Client: The target is the sulfur reduction protein DsrE: MNDKSMLLIISSDPYKESDAAWNALRLAKTARENDVKVKVFLINEGVDTGRKGIKSPENSFDLSEMLKEVKSKGVEVKYCKTCVDRCGVGEGEMIDEIEPGSMPVLSEWIMASDKVVTF

The starting nanobody is: QVQLVESGGALVQPGGSLRLSCAASGFTVSTLIMRWYRQAPGKEREWVAGIYGRRGYTSYEDSVKGRFTISRDDARNTVYLQMNSLKPEDTAVYYCAATDRSRREGGKALTYWGQGTQVTVSS

Structure prediction before any mutation:
Amino acid sequence: MNDKSMLLIISSDPYKESDAAWNALRLAKTARENDVKVKVFLINEGVDTGRKGIKSPENSFDLSEMLKEVKSKGVEVKYCKTCVDRCGVGEGEMIDEIEPGSMPVLSEWIMASDKVVTF
Amino acid sequence: QVQLVESGGALVQPGGSLRLSCAASGFTVSTLIMRWYRQAPGKEREWVAGIYGRRGYTSYEDSVKGRFTISRDDARNTVYLQMNSLKPEDTAVYYCAATDRSRREGGKALTYWGQGTQVTVSS
């Protein structure tokens, strides 16, 4: 049985020409398929990953739907509540499927995970 | 000084259409997070739609998706909300808001609000 755990921290702005958030969610899905325990924490401008259905004229993927998918596979997802407020993200713009977290939670998750990767 | 002025609110019948405008001065709308909010009597203000970044990424609250379209005219520095298939539950004061992540007070991104425009949908 795979008893490994992974924490993925998504910090980069997902809508300023970076694929970091997209690749983090792809990795989370792959890790879950291999029975790795996965947690995802959204911080800084990375909180935009949890905003409702943001579409570009040119992109067909939806990061918020990818978040819902990985959560349905057992990935625990939290976001920095202070970061949401400081970045001017309005209430109601975050998907309901994820929960606010805190720096104490992030610290605990970092110390409890076998691997921590920042995107 | 930053100013947002909404216009276009009116009384319409169910199924009707309206286009709201938000004219901005003091900043460039294409560099900001521009949003429409609405507030019905006795309810909290709720987010409706947003347009984001130079590429014009858009997002919508579920209850308006497919009926409302947010757009931006960079030459006029104006944001629009095209509202189609209006329902009585869309009745509210609609507010334009702009968030500039490059301007902060106490470390928090500043959000600027317009005064609002009334939309009433009734038979």

What is the site like?

Consultant: It is mostly loops, rich in charge. Binder CDR2 lies against target Y15 and residues 54 to 58, binder R35 pairs with target E93, and CDR3 meets target D48 and residues 85 to 87. Numbering is sequential along each chain, not an antibody scheme. All structures and binding effects here are computed, not measured.

Client: What about R to F at position 35, R to Y at 55 and Y to F at 57?

Consultant: Predicted affinity falls sharply against the parent, meaning the best design so far. Binder R35 and R55 form salt bridges with target E93 and E58, which aromatic rings cannot do. That may explain it, but the new design has no reliable pose to inspect.

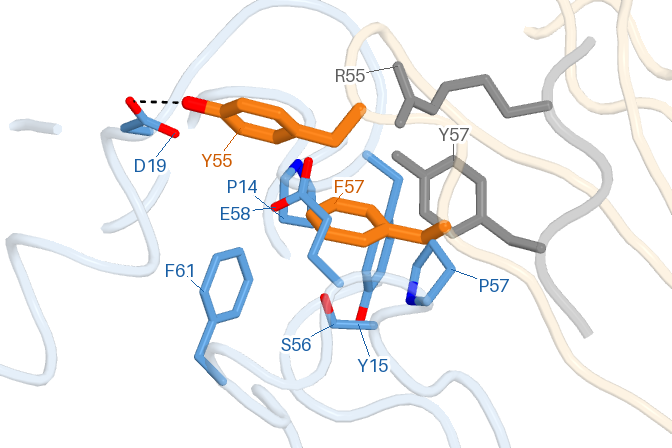
Replacements at 55 and 57 near target Y15, P57 and E58, with old side chains gray, new ones orange and target residues blue. These views use one predicted model apiece and draw its polar contacts as dashes; the text counts only contacts that most of the models share.

Client: And T to Q at position 99 with G to E at 106?

Consultant: The pair is predicted to weaken binding. In CDR3, T99 only grazes target C87 and G88, and G106 grazes target R86. Larger residues may not fit, though their placement is uncertain.

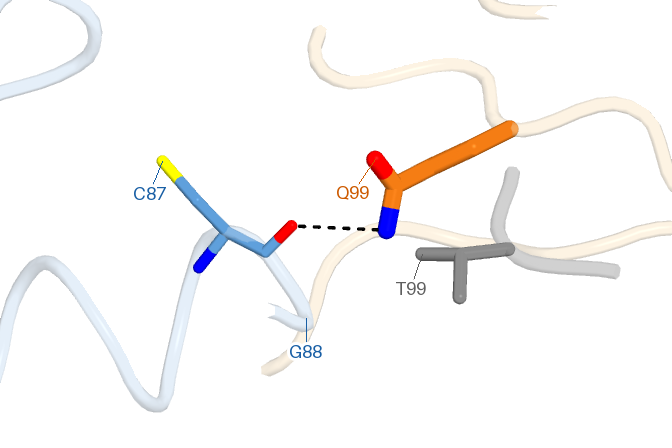
T to Q at position 99, beside target C87 and G88.

Client: I to T at position 33 and R to L at 104?

Consultant: This is predicted to be damaging. The parent's I33 brushes target R51 and C87, while its R104 hydrogen-bonds to the backbone of target R86. No dependable pose emerges, but a leucine side chain cannot supply that bond.

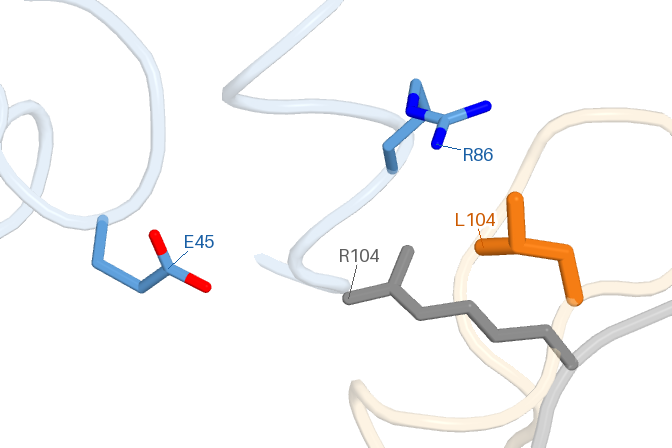
R to L at position 104, near target E45 and R86.

Client: L to Y at position 32, R to D at 103 and T to V at 111?

Consultant: The modelled interaction gets weaker. None of these CDR residues steadily touches the target in the parent, and the new pose is uncertain, so contacts do not explain it.

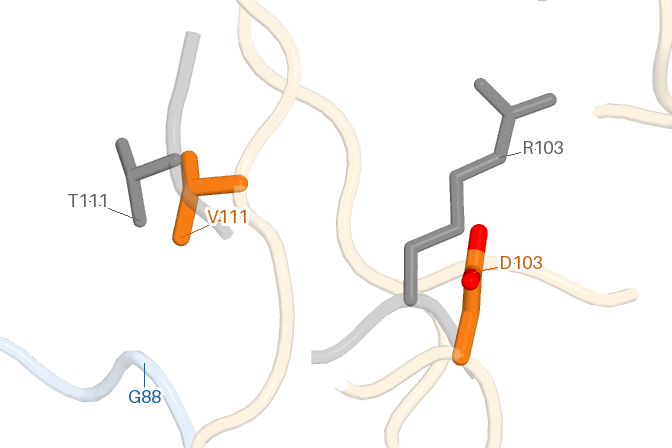
Replacements at 103 and 111, with target G88.

Client: What does Y to T at position 57 do alone?

Consultant: It is predicted to diminish binding. The parent's CDR2 tyrosine rests against target Y15, I54 and S56. Threonine is probably too small to cover that patch, although this design cannot be placed reliably.

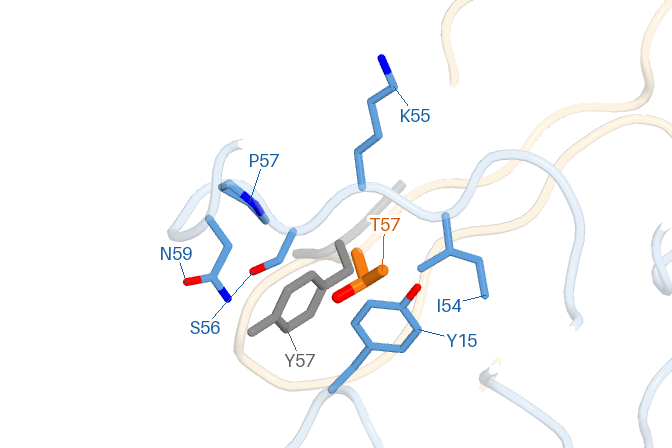
Y to T at position 57, near target Y15, I54 and S56.

Client: And R to H at position 35 with Y to N at 57?

Consultant: Predicted affinity falls. There is no trustworthy pose, but the binder gives up both the arginine that pairs with target E93 and the ring against target Y15. Either loss could matter.

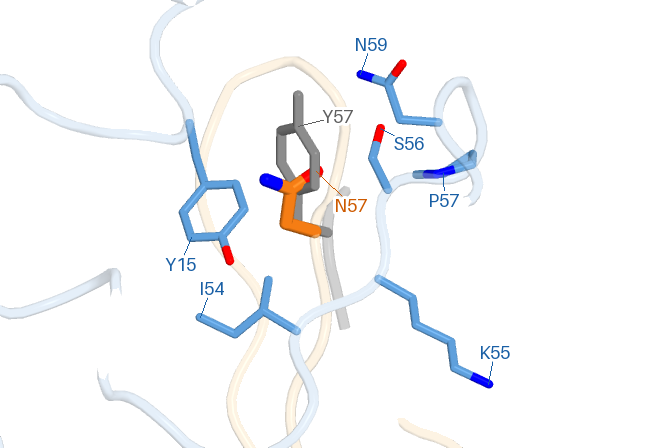
Y to N at position 57, near target Y15, I54 and P57.

Client: R to Y at position 104?

Consultant: That replacement is predicted to be damaging. Binder R104 sits near the like charge of target R86, yet bonds to its backbone. Neither the tyrosine nor the leucine design settles into a clear pose, suggesting that the bond outweighs the repulsion.

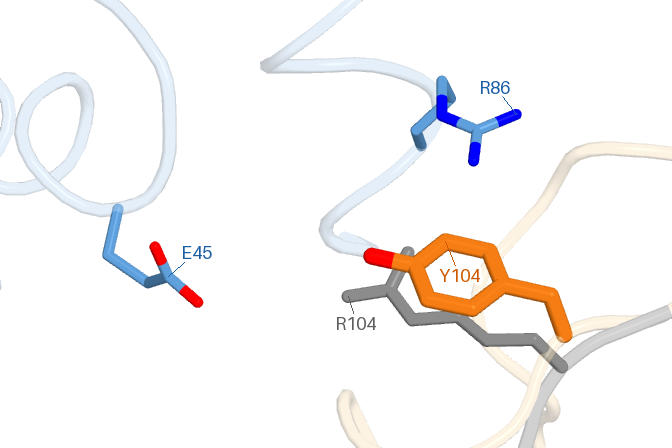
R to Y at position 104, near target E45 and R86.

Client: Y to N at position 52 and T to E at 58?

Consultant: These are predicted to boost binding greatly, and this design becomes the parent. In CDR2, position 52 trades packing against target Y15 for a hydrogen bond to target R51, while 58 keeps its backbone bond to target K55. Binder R55 and Y57 also gain contact with target P57. The loop may seat better, but neither replacement can take sole credit.

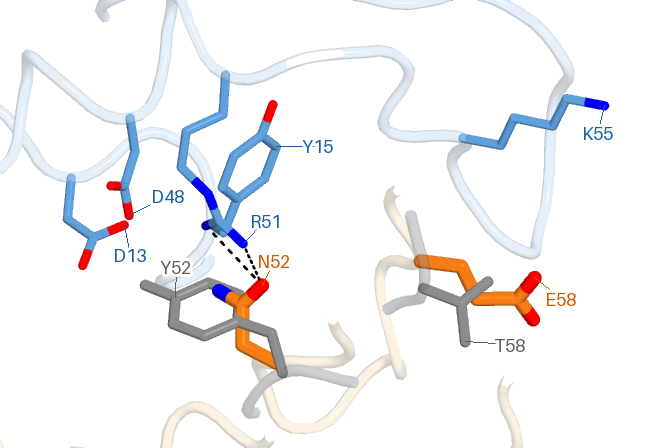
Replacements at 52 and 58, with target Y15, R51 and K55.

Client: N to L at position 52, R to K at 55 and Y to F at 57?

Consultant: The modelled interaction gets stronger, so all three carry forward. Binder L52 exchanges the hydrogen bond for packing against target Y15 and R51, and binder F57 keeps most of tyrosine's contacts. Position 55 loses its salt bridge to target E58, while binder S59 gains a bond to the backbone of target K52. Nonpolar packing plausibly makes up for the lost polar contacts.

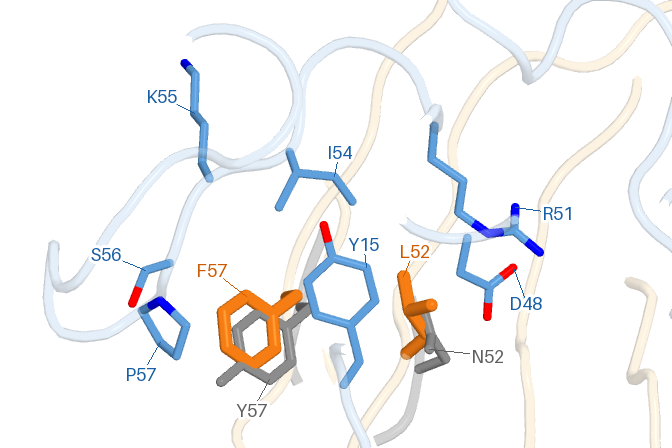
Replacements at 52 and 57, with target Y15, R51, I54 and P57.

Client: G to D at position 107?

Consultant: It is predicted to weaken binding. Glycine's backbone bond to target R86 gives way to a salt bridge with that residue, but binder K108 loses target D85 and R86, and binder R101 loses target E45. The new charge pair seems to cost CDR3 its wider fit.

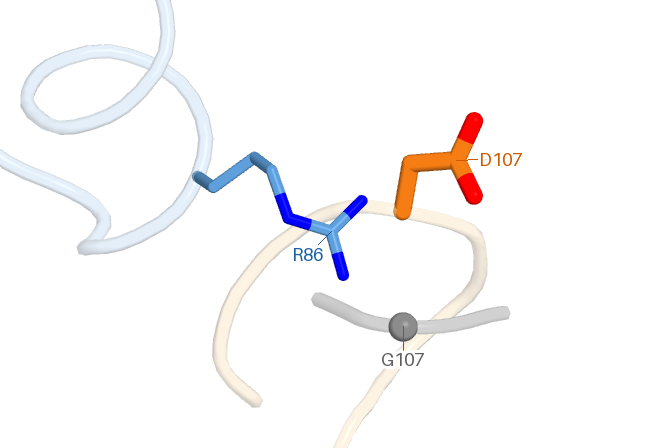
G to D at position 107 beside target R86, with the old binder laid onto the new pose.

Client: R to W at position 54?

Consultant: Predicted affinity falls. The parent's R54, in CDR2, forms a salt bridge with target E17, whereas tryptophan only skims target Y15, K16 and E17. Charge appears more useful here than bulk.

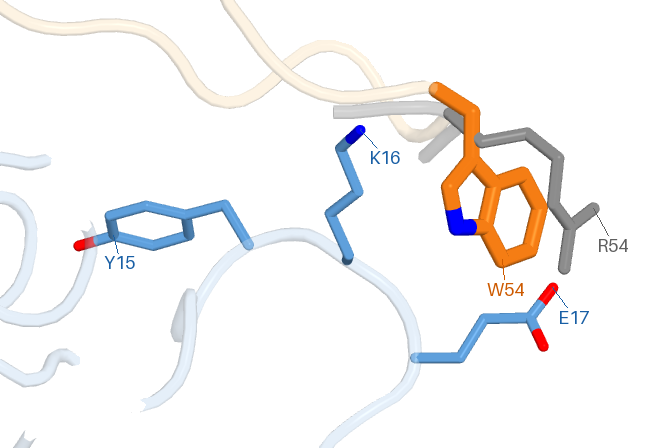
R to W at position 54, near target Y15, K16 and E17.

Client: R to Y at position 35?

Consultant: This is predicted to be advantageous, and it joins the parent. The CDR1 tyrosine keeps the bond to target G88's backbone and replaces the salt bridge to target E93 with a hydrogen bond and packing. It also bonds to target R51, which arginine probably repelled. The earlier phenylalanine and histidine lack that hydroxyl, though neither came alone. Elsewhere, binder D62 gains a salt bridge to target K52, and binder K108 loses one to target D85.

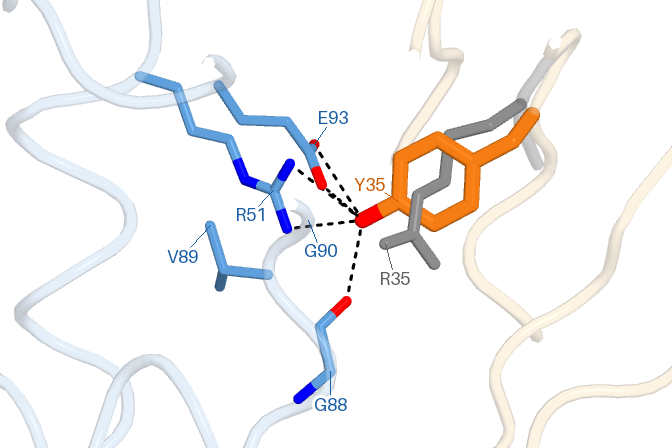
R to Y at position 35, with target R51, G88 and E93.

Client: L to H at position 52 with E to D at 58?

Consultant: The modelled interaction gets much weaker. Histidine still touches target Y15 and now hydrogen-bonds to target R51, but binder Y35 loses its own bond to that arginine. The shorter aspartate loses the backbone bond and packing with target K55. Either change could be responsible.

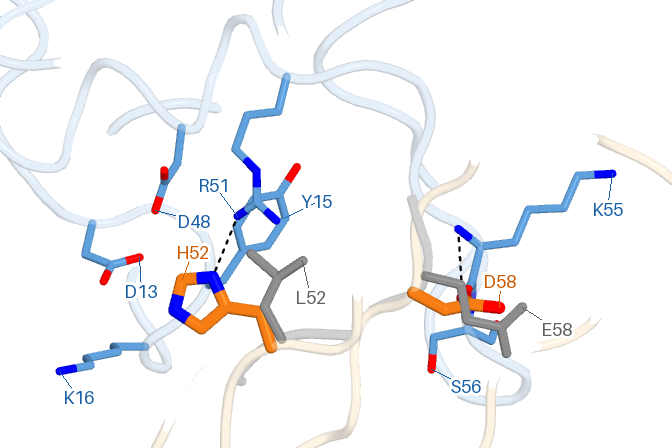
Replacements at 52 and 58, near target Y15, R51 and K55.

Client: L to F at position 52, S to G at 59 and G to R at 106?

Consultant: Together they are predicted to diminish binding severely. Phenylalanine adds contact with target I54, but glycine drops the bond to target K52's backbone, and position 106 still only grazes target R86. Binder Y37 bonds to target E93 in place of binder Y35, and binder W47 loses target G92, suggesting a shifted interface.

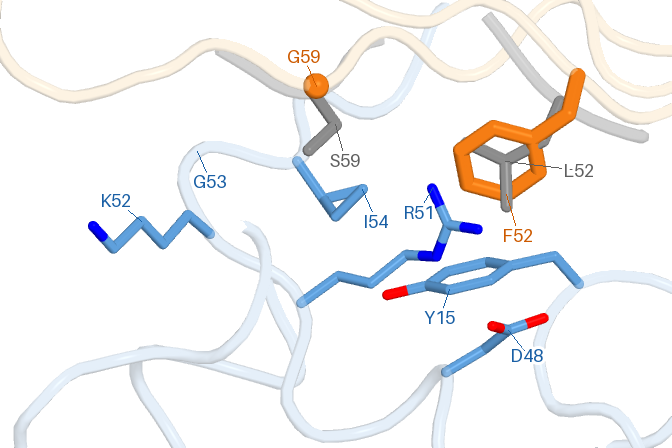
Replacements at 52 and 59, near target Y15, R51, K52 and I54.

Client: E to T at position 58 and T to I at 99?

Consultant: Predicted affinity falls steeply. The parent's E58 packs against target K55 and bonds to its backbone, while its T99 lightly touches target C87 and G88. Threonine makes the same backbone bond in the starting design, and without a credible new pose the cause stays open.

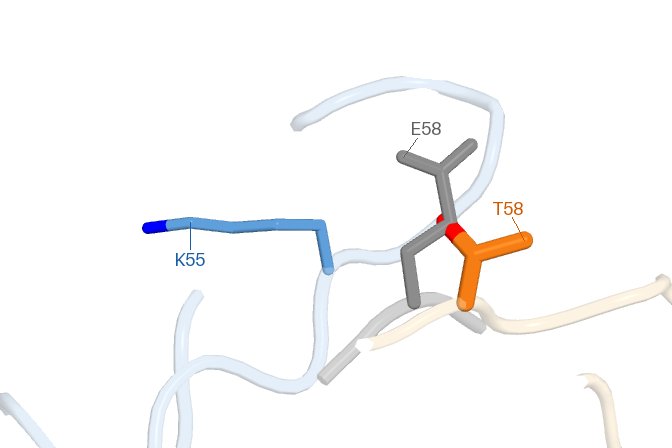
E to T at position 58, beside target K55.

Client: Which design comes out best overall?

Consultant: The one carrying Y35, L52, K55, F57 and E58. It is predicted to bind far more strongly than the start, with moderate confidence in its interface: QVQLVESGGALVQPGGSLRLSCAASGFTVSTLIMYWYRQAPGKEREWVAGILGRKGFESYEDSVKGRFTISRDDARNTVYLQMNSLKPEDTAVYYCAATDRSRREGGKALTYWGQGTQVTVSS

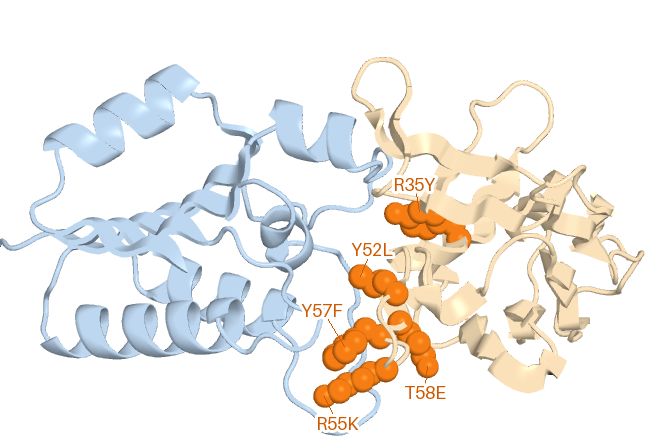
The whole final complex, target pale blue and binder pale orange, with side chains that differ from the start as orange spheres.

Client: So what does this target want from a binder?

Consultant: The predictions favor tyrosine at binder position 35, a neutral hydrogen-bonding link between target R51 and E93. In CDR2 they favor an aromatic ring at 57 against target Y15, and arginine at 54 for target E17. Leucine at 52 for packing, with glutamate at 58 and serine at 59 along the target backbone, also fares well, though only combined replacements support these.

In CDR3, the favored design keeps R101 paired with target D13 and D48, and its R104, G107 and A109 bonded to target R86. The predictions argue against shrinking 57, swapping the arginines at 54 or 104 for rings, or adding a salt bridge at 107 at the expense of neighboring contacts.